Biochemist: The target is the metazoan molybdopterin synthase catalytic subunit.

Target sequence: MFKTYLNEFMLTLTKEKLDVETALKFVVLPTTGGTSIFVGTTRNNFQNRNVVTLFYEAYEPMAKSEMLKISLEAQKKFNVARICIMHRLGEVPIAESSIIIACSSEHRSNAINAVEFLINELKSKVPIWKKEIYAEGDFTWKENPEVFWKC

Starting binder: MTDEEEVEFFESKTLEELKEYFQKYRKEGNHEKPLFLIIHLAFKKLGKKDNPEKNVAKLLGISEKEVKEYKRRMRN

All structures and changes in binding discussed here are predicted, not measured.

Should I prioritize a binder with arginine in place of Lys33 and glycine in place of Arg75?

Structural biologist: Yes, predicted binding rises, and this becomes the current lead. In the binder's third helix, Arg33 still lies against target Tyr59 and Trp129, but adds a salt bridge to target Glu57 and a hydrogen bond to the neighbouring Ala58 backbone. In the tail, Gly75 gives up contact with target Lys123 and pairs backbone to backbone with target Ile128, perhaps helped by glycine's flexibility. Either substitution could account for the gain.

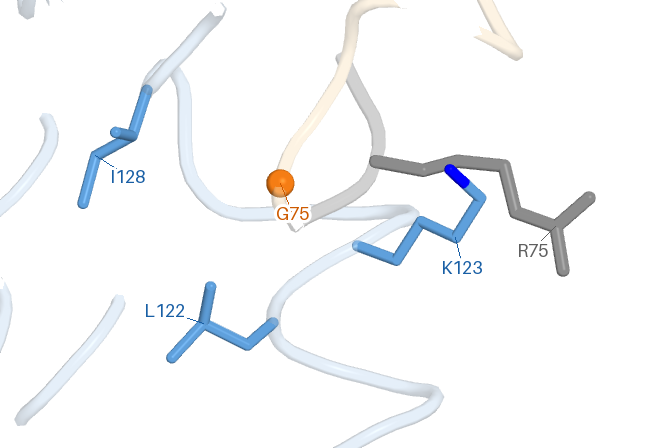
Glycine in place of Arg75 near target Lys123 and Ile128, with the old residue gray, the new orange and the target blue. Dashes in these pictures mark polar contacts in a single prediction; only those that persist from model to model count as bonds in the text.

Biochemist: Quick sanity check on lysine in place of Arg33 with valine in place of Leu35: gain, loss, or wash?

Structural biologist: A predicted loss. Returning to lysine removes the links to target Glu57 and Ala58, while the shorter Val35 loses leucine's contact with target Trp149. Both may contribute, and neither is kept.

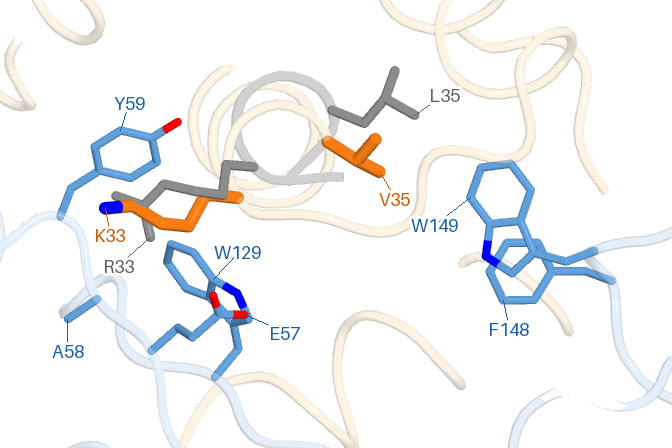
Lysine in place of Arg33 and valine in place of Leu35, with target Glu57, Tyr59, Trp129 and Trp149.

Biochemist: How does glutamine in place of Arg72 alter the way the binder recognises the target?

Structural biologist: Modelled recognition worsens, so arginine stays. From the fifth helix, Arg72 rests against target Phe46 and forms a salt bridge with target Glu132. Glutamine retains only the backbone hydrogen bond to target Lys130. Arginine's reach and charge apparently outweigh any repulsion from that lysine.

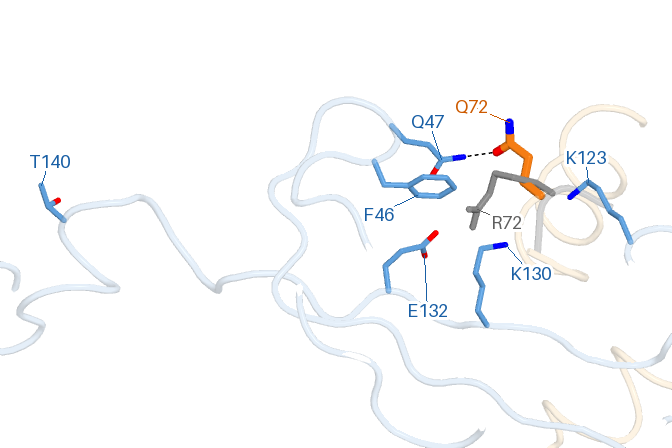
Glutamine in place of Arg72, near target Phe46, Lys130 and Glu132.

Biochemist: Can you tell me whether phenylalanine in place of His40, with methionine in place of Phe43, damages the interface?

Structural biologist: No, it is expected to benefit binding, and both join the current lead. In the third helix, Phe40 loses histidine's hydrogen bond to the target's Lys125 backbone but still touches target Met62, Lys125 and Pro127. A nonpolar ring may suit that carbon-rich surface better. Position 43 has no consistent target contact before or after, though an indirect contribution is possible.

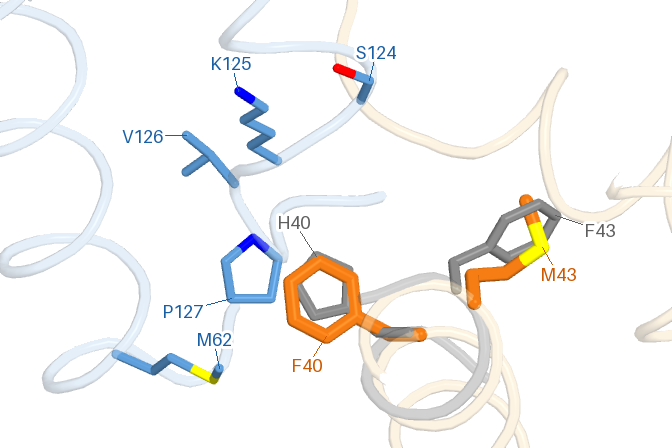
Phenylalanine in place of His40 and methionine in place of Phe43, with target Met62, Lys125 and Pro127.

Biochemist: Categorise threonine in place of both Arg33 and Ile39: affinity-enhancing, affinity-reducing, or affinity-neutral.

Structural biologist: Strongly affinity-reducing in the prediction, so the current lead stands. No reliable bound arrangement emerges, leaving only the old contacts to reason from. Threonine is probably too short to reproduce Arg33's network around target Glu57 and Tyr59, and it is more polar than Ile39, which touches target Phe148.

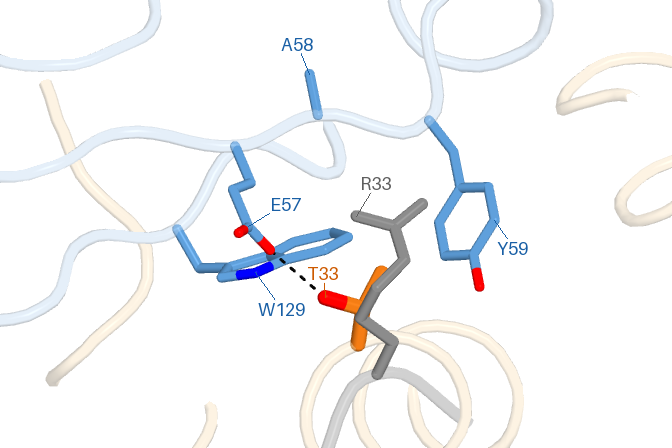
Threonine in place of Arg33, with target Glu57, Ala58, Tyr59 and Trp129.

Biochemist: When choosing binders to make, should I favor isoleucine in place of Arg26 with serine in place of Phe36?

Structural biologist: No, deprioritize it; computed binding falls sharply. In the second helix, Ile26 touches target Cys151, where arginine had no regular partner. In the third, Ser36 still meets target Trp129, but offers far less surface than a phenyl ring. I suspect that matters most, although the substitutions aren't separated here.

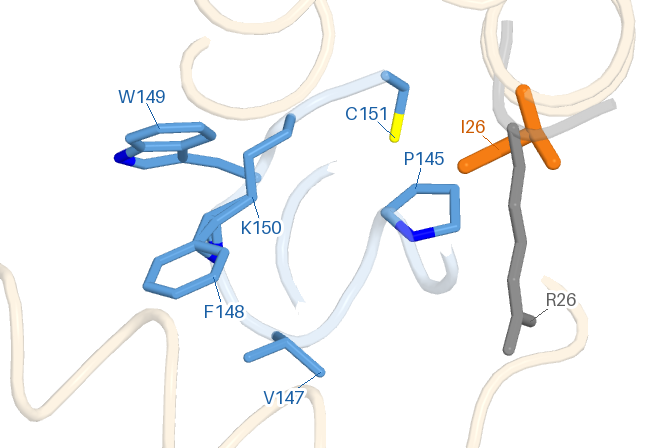
Isoleucine in place of Arg26, near target Phe148, Trp149 and Cys151.

Biochemist: Phenylalanine in place of the binder's Glu66 and leucine in place of Arg73: gain, loss, or wash?

Structural biologist: A predicted wash, and neither is carried forward. Both sit in the fifth helix. Phe66 reaches target Trp149, whereas glutamate had no lasting contact. Leu73 trades arginine's side-chain hydrogen bond to target Lys130 for contact with target Trp141, preserving the backbone pairing with Lys130. The gains and losses may cancel.

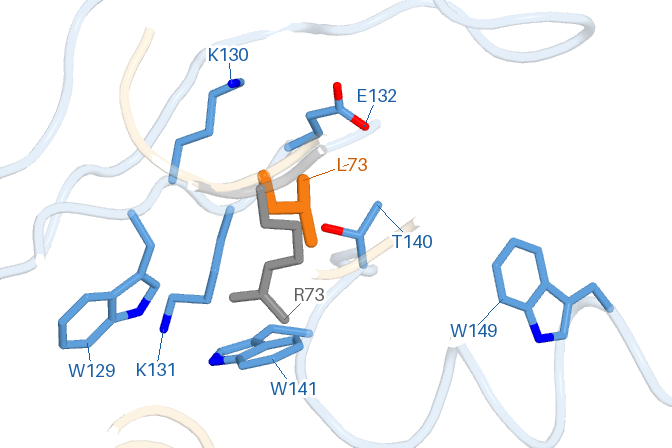
Leucine in place of Arg73, near target Lys130, Trp141 and Trp149.

Biochemist: What happens to recognition with methionine in place of Phe40 and aspartate in place of Asn76?

Structural biologist: It is predicted to worsen, so both are dropped. Met40 lies along target Lys125 to Pro127 but misses target Met62. At the binder's tip, Asp76 loses asparagine's hydrogen bond to target Ser98 and contact with target Ile99, bonding through its backbone to target Lys130 instead. Either the lost ring or the new charge could be responsible.

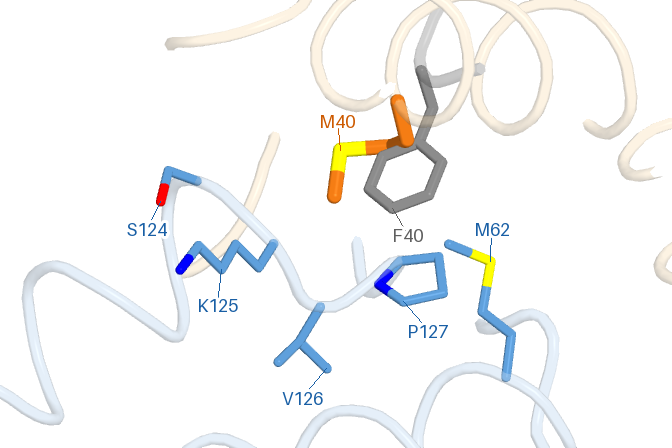
Methionine in place of Phe40, with target Met62, Lys125, Val126 and Pro127.

Biochemist: Does isoleucine in place of Leu37, with asparagine in place of Lys44, damage the interface?

Structural biologist: Yes, modelled binding suffers badly, and the current lead is unchanged. Ile37 still meets target Tyr59, but Asn44 loses lysine's salt bridge to target Glu66. The binder also shifts, and its first helix sheds contacts with target Tyr59 and Pro61. The missing charge may loosen the third helix's hold, or isoleucine's branching near the backbone may alter its fit.

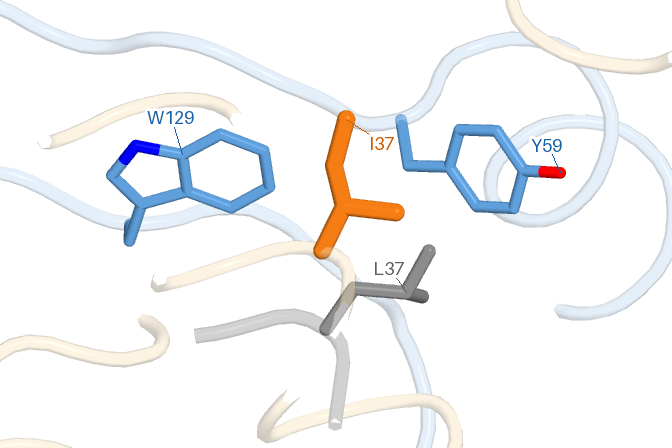
Isoleucine in place of Leu37, beside target Tyr59 and Trp129.

Biochemist: How would you categorise threonine in place of Leu37 with glutamine in place of Arg73?

Structural biologist: As greatly reducing predicted affinity, so neither stays. The binder cannot be placed with confidence. Threonine would offer target Tyr59 less hydrophobic surface than leucine, and glutamine might lose arginine's side-chain bond to the target's Lys130 backbone, but both are inferences.

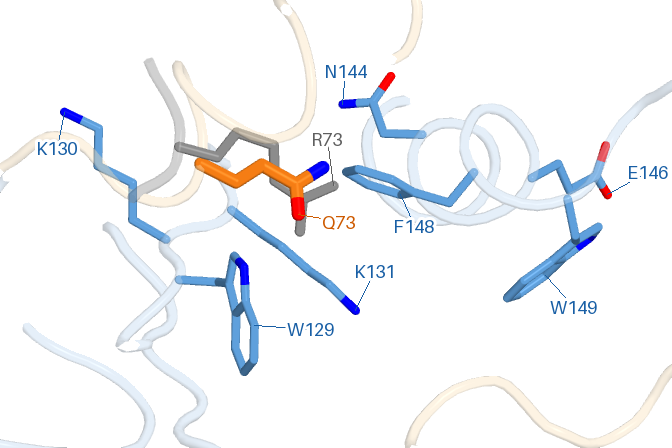
Glutamine in place of Arg73, with target Trp129, Lys130 and Lys131.

Biochemist: Should I prioritize valine in place of Phe36 with arginine in place of Leu37?

Structural biologist: No, set it aside; expected binding drops steeply, and its docking is uncertain. In the current lead, these neighbours cover target Trp129 and Tyr59 respectively. Shrinking one and charging the other plausibly spoils a hydrophobic face that matches those rings.

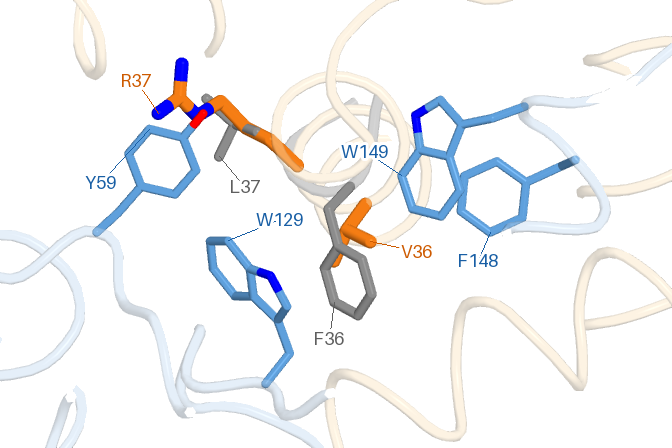
Valine in place of Phe36 and arginine in place of Leu37, overlaid on the earlier design's pose near target Tyr59 and Trp129.

Biochemist: A quick check on serine in place of Leu37 and lysine in place of Leu41: gain, loss, or wash?

Structural biologist: A large predicted loss, so both leucines remain. There is no trustworthy complex to inspect. Leu37 normally leans on target Tyr59 and Leu41 just grazes target Met62, so polar replacements probably suit this greasy patch poorly.

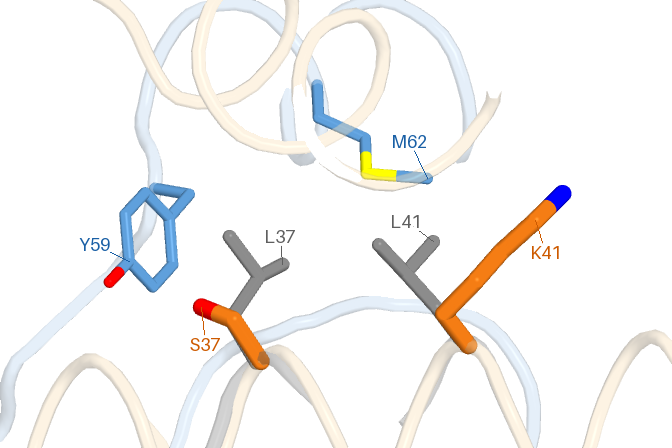
Serine in place of Leu37 and lysine in place of Leu41, overlaid on the earlier design's pose near target Tyr59 and Met62.

Biochemist: How do isoleucine in place of Val7 and valine in place of Pro34 alter recognition?

Structural biologist: Computed recognition improves, and both enter the current lead. In the first helix, the larger Ile7 keeps valine's contacts with target Tyr59 and Met62 and also reaches target Pro61. Pro34 only brushed that tyrosine; Val34 makes a backbone hydrogen bond to it as binder Arg33 loses its own. Unlike proline, valine has an amide hydrogen to donate, which may explain the exchange. The credit can't be divided.

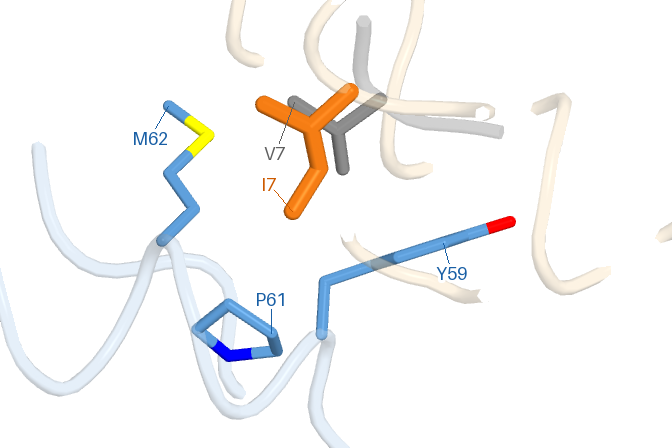
Isoleucine in place of Val7, beside target Tyr59, Pro61 and Met62.

Biochemist: Would serine in place of Asn76 damage the interface?

Structural biologist: No, binding is predicted to benefit, and serine is kept. It preserves the hydrogen bond to target Ser98 and contact with target Ile99 while adding a hydrogen bond to target His87. A compact hydroxyl seems to fit these polar partners better than the longer amide.

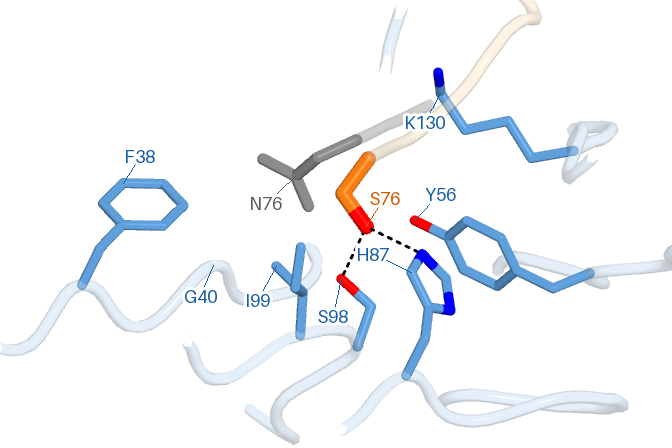
Serine in place of Asn76, near target His87, Ser98 and Ile99.

Biochemist: Categorise asparagine in place of Glu4 with tyrosine in place of Phe36.

Structural biologist: Markedly affinity-reducing, as modelled, so neither is adopted. Asn4 only skims target Pro61, where glutamate made fuller contact. Tyr36 still meets target Trp129, but the binder moves and Val34 loses its bond to target Tyr59. The added hydroxyl may be hard to accommodate, though the first-helix substitution could also matter.

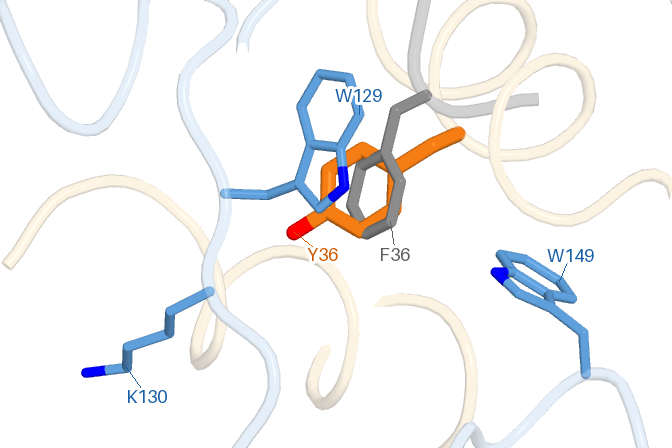
Tyrosine in place of Phe36, near target Trp129, Lys130 and Trp149.

Biochemist: Is serine in place of Glu4 with glutamate in place of Phe36 worth prioritizing?

Structural biologist: No, predicted binding falls a long way, and the current lead holds. The design finds no convincing position on the target. Glutamate would put a charge where a ring covered target Trp129, probably at a cost in shedding water, and serine may fall short of target Pro61.

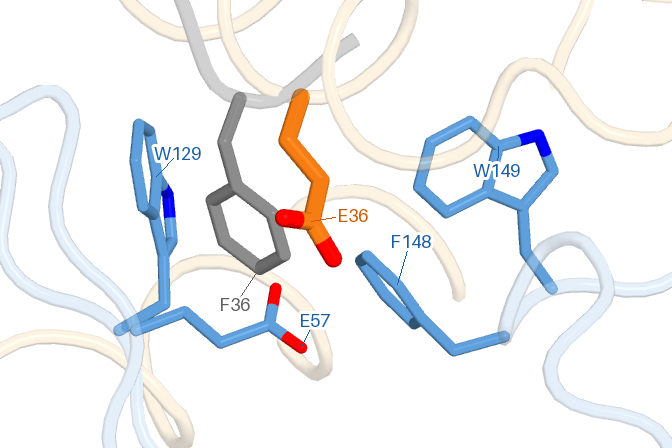
Glutamate in place of Phe36, with target Glu57, Trp129, Phe148 and Trp149.

Biochemist: Histidine in place of Met74: gain, loss, or wash?

Structural biologist: A large computed loss, so methionine stays. In the tail, Met74 bonds through its backbone to target Lys123. Histidine hydrogen-bonds to the backbones of target Lys123 and Val126 and presses against target Lys123 and Ser124, while binder Phe40 loses touch with that serine. These contacts don't explain so large a drop.

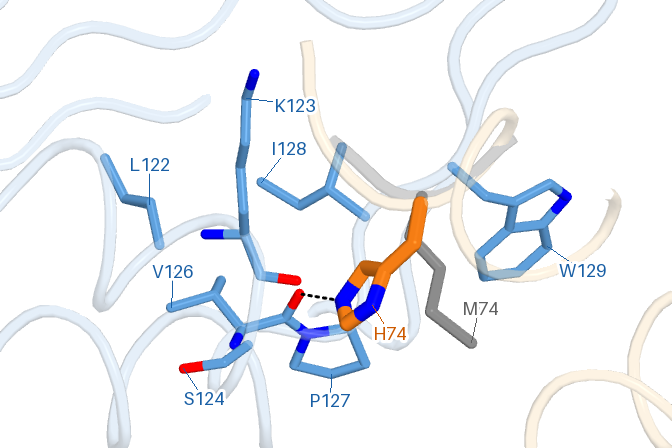
Histidine in place of Met74, near target Lys123, Ser124 and Val126.

Biochemist: Which design comes out best overall?

Structural biologist: The one combining isoleucine in place of Val7, arginine in place of Lys33, valine in place of Pro34, phenylalanine in place of His40, methionine in place of Phe43, glycine in place of Arg75 and serine in place of Asn76. It is predicted to bind far better than the starting design, with a confidently modelled interface.

Its sequence: MTDEEEIEFFESKTLEELKEYFQKYRKEGNHERVLFLIIFLAMKKLGKKDNPEKNVAKLLGISEKEVKEYKRRMGS

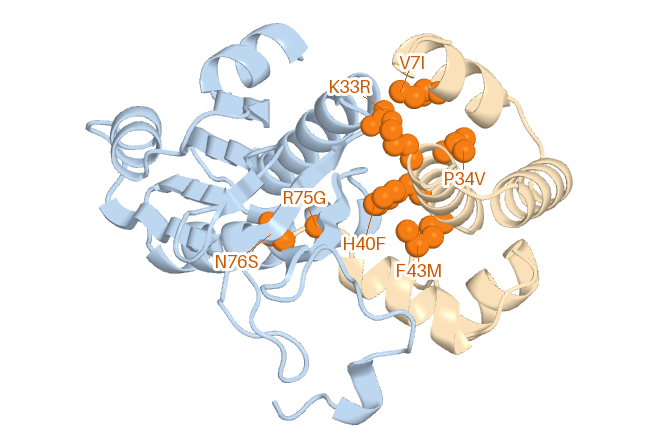
The whole final complex, with the target pale blue, the binder pale orange and side chains that differ from the start as orange spheres.

Biochemist: So what does this target want from a binder?

Structural biologist: The predictions favor a hydrophobic face on the third helix: Phe36 against target Trp129, Leu37 against target Tyr59, and Phe40 along target Ser124 to Pro127. The binder's Ile7 extends that face over target Pro61 and Met62, and Val34 offers a backbone bond to target Tyr59.

Around it, they favor long, positive side chains. Lys44 pairs with target Glu66, and Arg72 with target Glu132. Arg33 lies against target Tyr59 and Trp129 and bonds to the target's Ala58 backbone, although its salt bridge to target Glu57 is absent from the final model.

Toward the tail, they favor backbone pairing and small terminal residues: Arg73 with target Lys130, Gly75 with target Ile128, and a serine hydroxyl at 76 for target His87 and Ser98.

The clearest things to avoid are glutamine at binder position 72 and histidine at 74, each unfavorable alone. Every design replacing the binder's Phe36 or Leu37 also has much weaker predicted binding, even with a similar side chain. Each carries a second substitution, but the repeated pattern argues for keeping both residues.